Side chains at the interface of a minibinder and an adenylyltransferase

The target is a probable nicotinate-nucleotide adenylyltransferase from Candidatus Cloacimonadota, possibly a single domain of it. The site spans helices, strands and loops, and mixes charged side chains with hydrophobic ones.

Target sequence: MRRILFFGGTFDPIHYAHLIIAEDILQEQKIQTILFLPSLRPPHKECVASFNDRVRMVNLAIKDNAALECSDIEGVLPAPSYTINTLRALKERMQIDHIAFIIGMDSAVEFSTWKDPDALLNEFEILVIPRPGYSQDGVSERFSKKMNFLGTRMIDISSTEIRERIKKGRDINYLTPDVVIHHIMEKNLYR

The starting minibinder, 65 residues long: QNRPNISKENLEQIKSKTREILKKYGEGKEFFKEARKLRKKFTEEKGVDVVDFLYAVNRVLEEVD

A model of the two together, with the target as the first chain:
Amino acid sequence: MRRILFFGGTFDPIHYAHLIIAEDILQEQKIQTILFLPSLRPPHKECVASFNDRVRMVNLAIKDNAALECSDIEGVLPAPSYTINTLRALKERMQIDHIAFIIGMDSAVEFSTWKDPDALLNEFEILVIPRPGYSQDGVSERFSKKMNFLGTRMIDISSTEIRERIKKGRDINYLTPDVVIHHIMEKNLYR
Amino acid sequence: QNRPNISKENLEQIKSKTREILKKYGEGKEFFKEARKLRKKFTEEKGVDVVDFLYAVNRVLEEVD
Repeated sequence: MRRILFFGGTFDPIHYAHLIIAEDILQEQKIQTILFLPSLRPPHKECVASFNDRVRMVNLAIKDNAALECSDIEGVLPAPSYTINTLRALKERMQIDHIAFIIGMDSAVEFSTWKDPDALLNEFEILVIPRPGYSQDGVSERFSKKMNFLGTRMIDISSTEIRERIKKGRDINYLTPDVVIHHIMEKNLYR
Repeated sequence: QNRPNISKENLEQIKSKTREILKKYGEGKEFFKEARKLRKKFTEEKGVDVVDFLYAVNRVLEEVD
């Protein structure tokens, strides 16, 4: 069966670190598709942009890349939006035997706060990408034993930095695609 | 989960058109270029969820493996 990887995150907004790492994974893992999964209500933080705006920005960023897709499935699943439930729904709906789910090291460090983290690791493959400021040593040994830590490059771009620059009236060119910047400005996001 | 599955009509249309593209081009760069055009048609014009579209294409590809 052809392998599809799911890339989880808030994408508030999506930026070049997400896009560059996704392309690296496509090339190195020789896979056909990565499906971005914006979260509706991530644990432990409030999203600033609406779910619909975050989905829109991902779609704008990826529209010219045939190997990248985005799904708004969390917006149509019963609340509350827990990743384990989203992945179970995807597995059933797509009729696939195996799901691989990409998370950042920052999420891996906080994995104990996720809904049913042990069941999630038993049912699904979790791939972890490096993030500046977070180390594999920060992940509970119980979880890290069942995670697959990727050696992708570390890119020091974050959605938090982008949102802070916008709030201060600073330029965000080259941190995210121009089409995403245009949407942010048109919708007056992050001010 | 309360979201209904893709309609039988849309599923069969996607599969049928995917088989036509696969027969004409085989599985390669041109197949995926044409499948992307088909995806845009069904997701944008018919409201098909991208997950359901990808399911339909994968079923066709598995038929020939």

Every structure and effect described here is computed, not measured. Each candidate is built from and compared with the reference, meaning the best design so far.

The model says Asp52Tyr weakens the interface with the target. Asp52, in the binder's third helix, forms a salt bridge with target Arg93. An uncharged tyrosine cannot replace that pairing, which may be why the candidate has no reliable placement on the target.

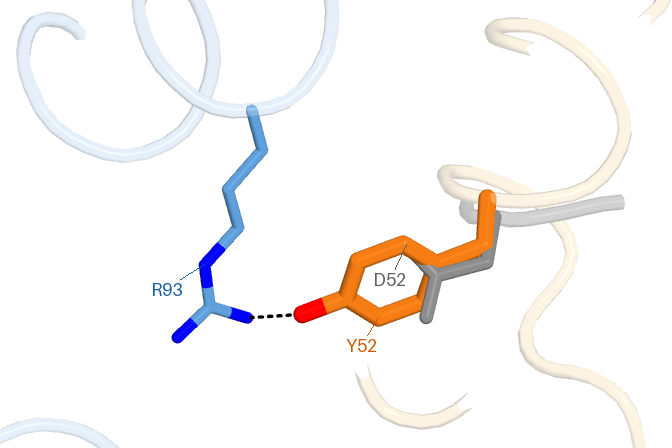
Asp52Tyr and target Arg93, with the old side chain in gray, the new one in orange and the target in blue. Dashes in these pictures mark polar contacts in a single prediction; the text goes by what most predictions agree on, which may be fewer bonds.

Leu61Ile on the binder leaves predicted binding about level with the reference. Both side chains rest against target Arg2 from the third helix, so the branching seems to matter little. Leucine stays.

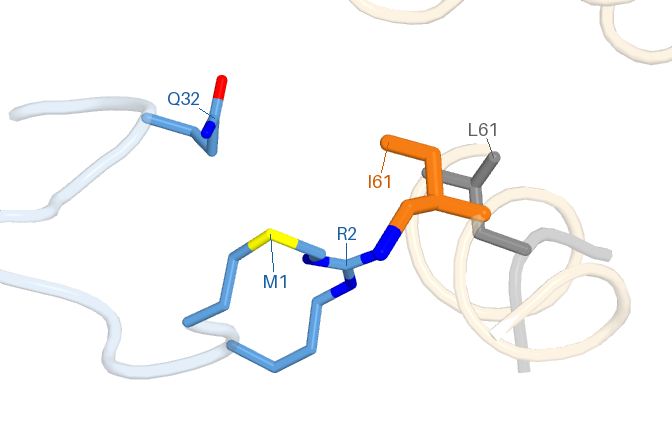
Leu61Ile with target Met1, Arg2 and Gln32.

Glu27Trp with Asp49Leu is a predicted loss for binding. Both sit in binder loops: Glu27 pairs with target Arg2, while Asp49 lies near the like charge of target Asp72. Losing the salt bridge might outweigh any relief from repulsion, but the new pose is uncertain and neither mutation can be blamed alone.

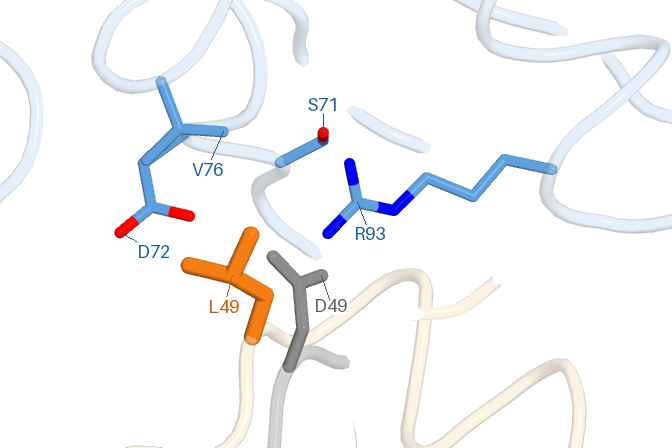
Asp49Leu with target Ser71, Asp72, Val76 and Arg93.

For Glu62Asp, the model reports essentially unaltered binding. Near the end of the third helix, glutamate lies against target Met1, whereas the shorter aspartate only grazes target Arg2. Binder Arg36 picks up contacts with target Gln32 and Ala67, without a net benefit.

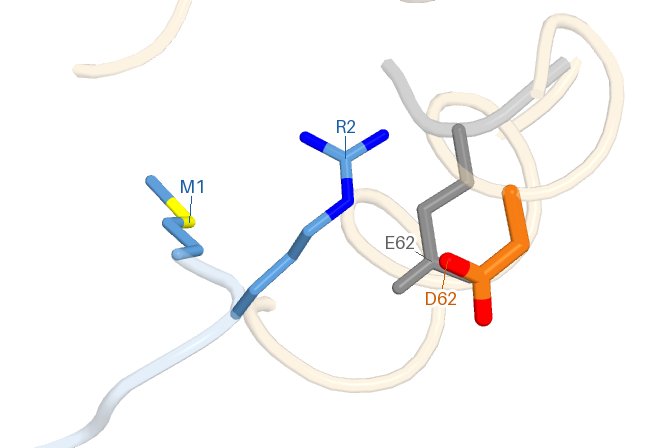
Glu62Asp with target Met1 and Arg2.

Following Asp65Arg, the binder is expected to hold the target about as tightly as the reference does. Reversing the charge of its last residue removes a salt bridge to target Arg2 and leaves no lasting contact. Chain ends are often mobile, which may make this bridge cheap to lose.

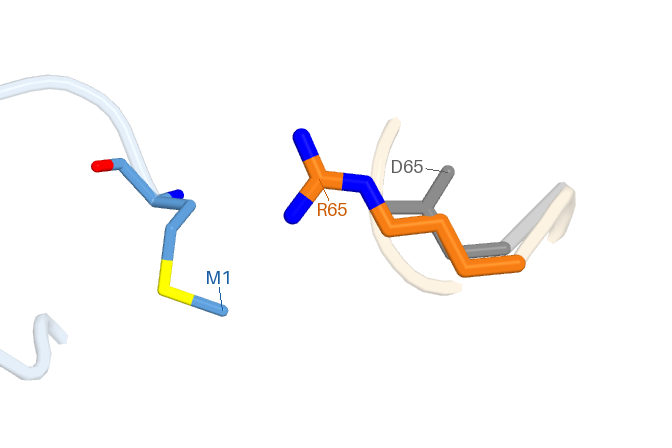
Asp65Arg with target Met1, the old binder overlaid on the new pose.

The Arg39Asn candidate probably binds about equally well, according to the model. In the second helix, a salt bridge to target Glu69 becomes a hydrogen bond. The binder also shifts: its Arg3 leaves target Asp72 and Val76, while its Asn2 meets target Ala89, Glu92 and Arg93. These changes may offset one another, and Arg39 stays.

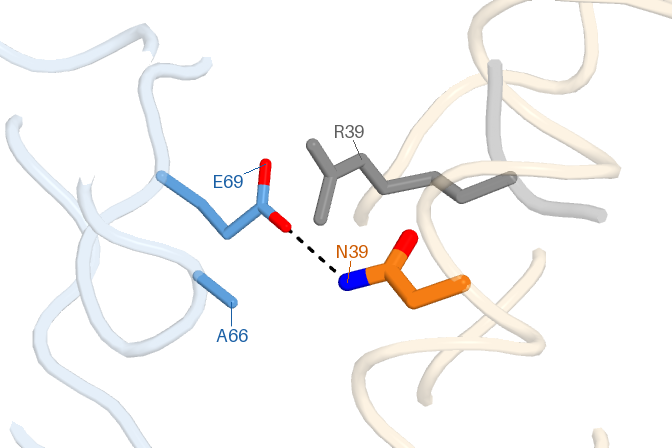
Arg39Asn with target Ala66 and Glu69.

The model says Arg36Glu with Leu61Pro greatly weakens the interface. In the reference, Arg36 in the second helix touches target Ala66, and Leu61 touches target Arg2. The candidate cannot be placed with confidence. Glutamate could repel target Glu69 and proline could disrupt the third helix, but their effects cannot be separated.

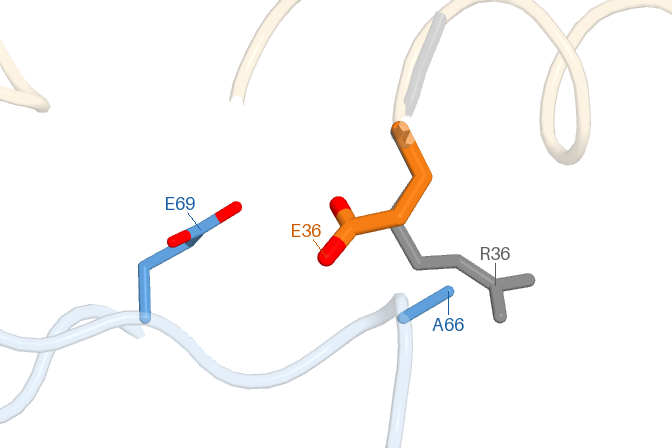
Arg36Glu with target Ala66 and Glu69, the candidate overlaid on the earlier design's pose.

Arg36Lys on the binder sends predicted binding far above the reference. Where arginine simply leans on target Ala66, lysine also touches target Glu69 and hydrogen-bonds to the backbone of target Ile62, Asn65 and Leu68. Its compact ammonium group probably fits among the carbonyl oxygens at the end of a target helix better than arginine's broad, flat tip. Binder Lys40 also gains a hydrogen bond to the backbone of target Lys63, while binder Arg39 and Val50 lose some packing. This candidate becomes the reference.

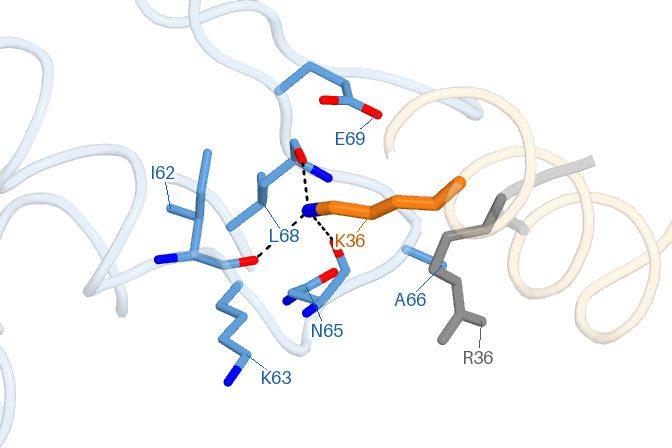
Arg36Lys with target Ile62, Lys63, Asn65, Ala66, Leu68 and Glu69.

Asp65Tyr is roughly neutral for predicted binding. The terminal salt bridge to target Arg2 gives way to a glancing contact with target Arg3. Binder Glu27 and Leu61 switch to that same arginine, and binder Leu54 meets target Leu35. Asp65 again looks dispensable, though it stays.

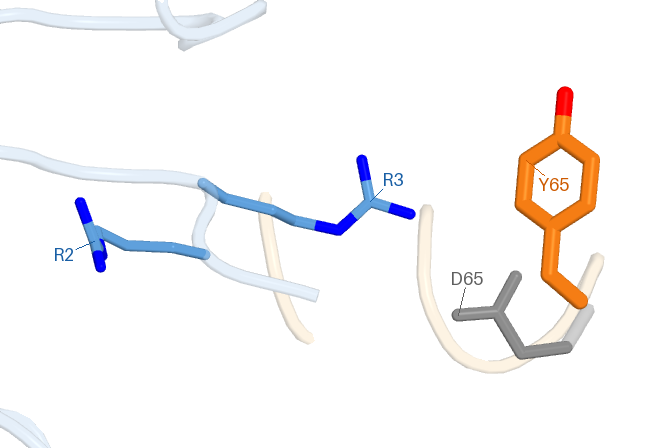
Asp65Tyr with target Arg2 and Arg3.

For Val51Ile, the model reports little change in binding. This third-helix valine nestles against target Leu90, Arg93 and Met94. Isoleucine keeps those contacts and reaches target Ser71, so the patch seems to accept an extra carbon without rewarding it. Valine is retained.

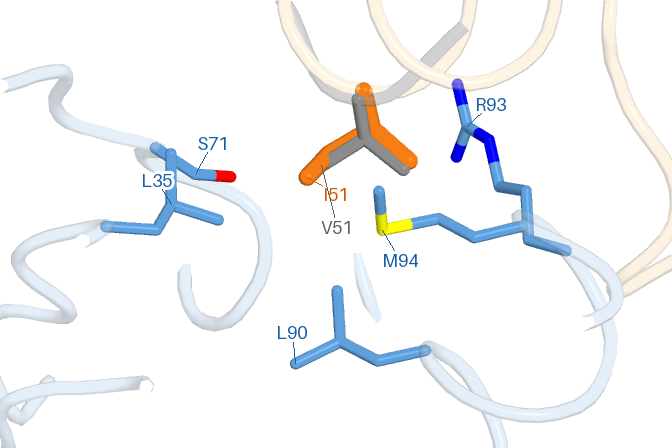
Val51Ile with target Leu35, Ser71, Leu90, Arg93 and Met94.

Following Asp52His, the binder is expected to hold the target far less tightly. Histidine lies against target Met94 but gives up the salt bridge to target Arg93, and renewed packing between binder Arg39 and target Glu69 does not compensate. Together with the tyrosine result, this suggests that position 52 needs its negative charge.

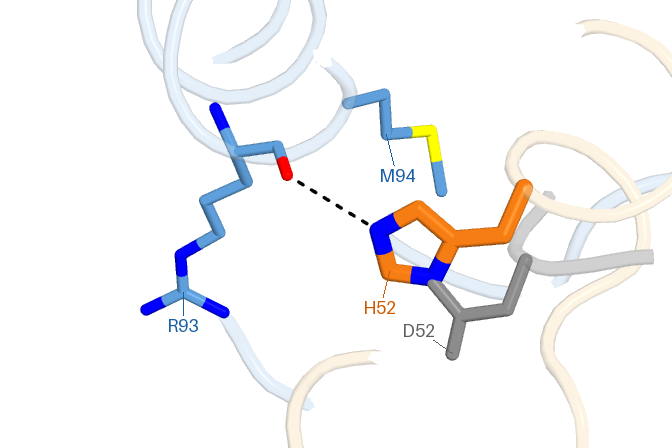
Asp52His with target Arg93 and Met94.

The Val51Ser candidate probably binds much worse, by the model's estimate, and has no dependable pose. Small, polar serine presumably cannot cover the hydrophobic surface around target Leu90 and Met94 as valine and isoleucine do.

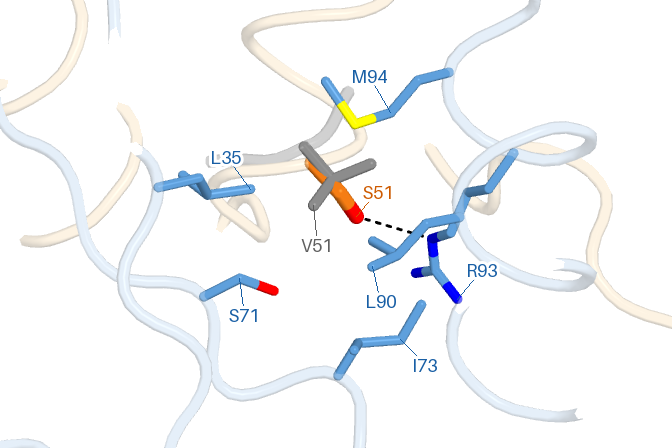
Val51Ser with target Leu35, Ser71, Ile73, Leu90, Arg93 and Met94.

The model says Arg3Gly strengthens the interface. In the current reference, this arginine in the binder's opening loop only brushes target Arg93, and glycine makes similarly faint contact with target Glu92, Arg93 and Gln95. The contacts do not explain the gain, though less charge repulsion or a freer backbone might. Gly3 is carried forward.

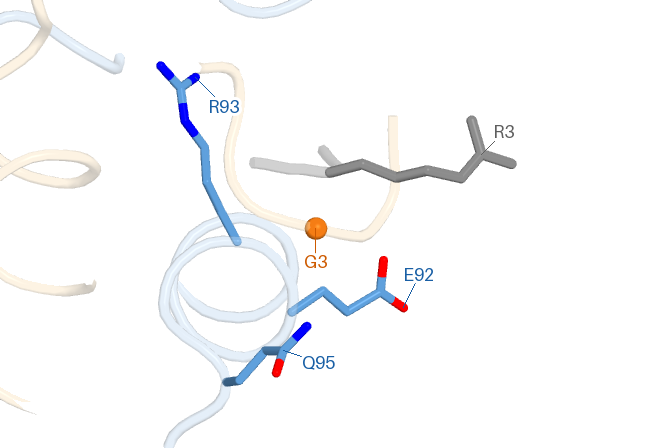
Arg3Gly with target Glu92, Arg93 and Gln95.

Arg39His on the binder puts predicted binding far below the reference. The salt bridge to target Glu69 becomes a hydrogen bond, but asparagine made that trade without penalty in an earlier reference. The difference may lie with the neighbors: here binder Lys36 loses its packing against target Glu69, and binder Lys40 its bond to target Lys63. New contacts from binder Val50 to target Leu35 and Ser71 do not rescue the candidate.

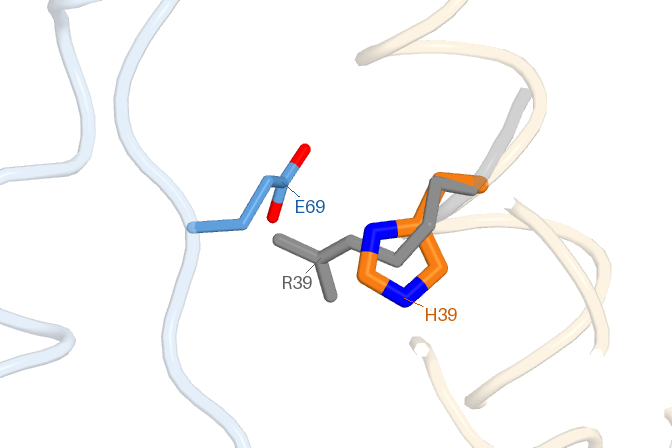
Arg39His with target Glu69.

Lys40Gln with Asp49Met is a predicted gain for binding. In the second helix, Gln40 gives up the backbone hydrogen bond and hardly reaches target Lys63. In the loop, Asp49 by now pairs with target Arg93 but still sits near target Asp72, whereas methionine settles against target Asp72, Ile73 and Val76. Binder Val51 loses touch with target Leu90. Replacing repulsion with nonpolar packing plausibly helps, although neither mutation is tested alone. Both are kept.

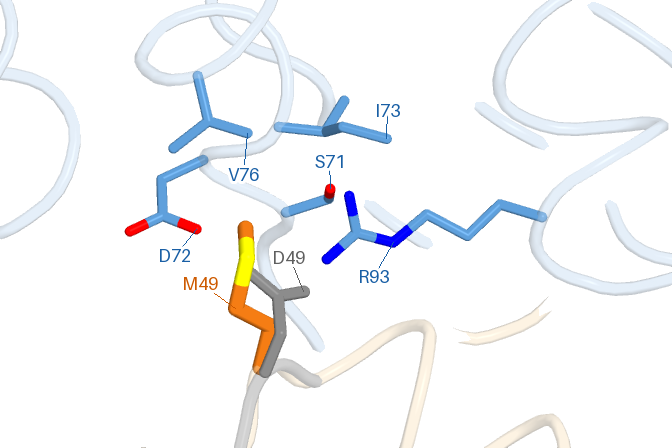
Asp49Met with target Ser71, Asp72, Ile73, Val76 and Arg93.

The best design overall carries Arg3Gly, Arg36Lys, Lys40Gln and Asp49Met. It ranks far above the start in predicted binding, and its interface is modelled with confidence.

Final sequence: QNGPNISKENLEQIKSKTREILKKYGEGKEFFKEAKKLRQKFTEEKGVMVVDFLYAVNRVLEEVD

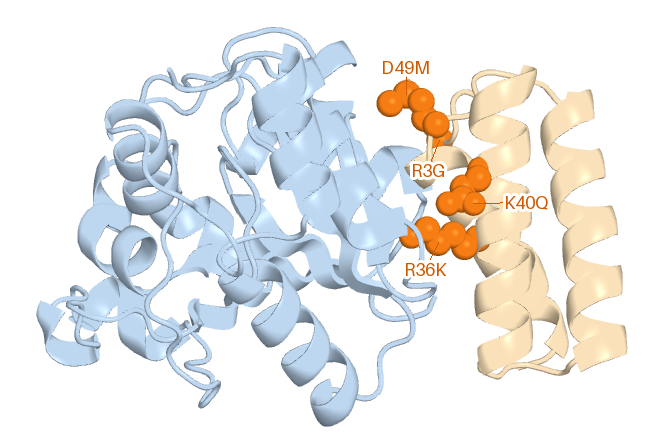
The whole final complex, with the target in pale blue, the binder in pale orange and side chains that differ from the start as orange spheres.

Against this target, the predictions favor a binder anchored by Lys36, Val51 and Asp52. Position 36 does best with lysine, which bonds to the backbone of target Ile62, Asn65 and Leu68. Position 51 suits a hydrophobic valine or isoleucine beside target Met94, and position 52 an aspartate paired with target Arg93. Once Lys36 is present, arginine is the supported choice at position 39, opposite target Glu69.

The predictions also favor glycine at position 3, whose backbone hydrogen-bonds to that of target Glu92 in the final design, and Met49 in combination with Gln40. The binder's far end is more forgiving, accepting conservative changes at 61 and 62 and quite different residues at 65. The choices to avoid are serine at 51, tyrosine or histidine at 52, histidine at 39, and the pairs Glu27Trp with Asp49Leu and Arg36Glu with Leu61Pro.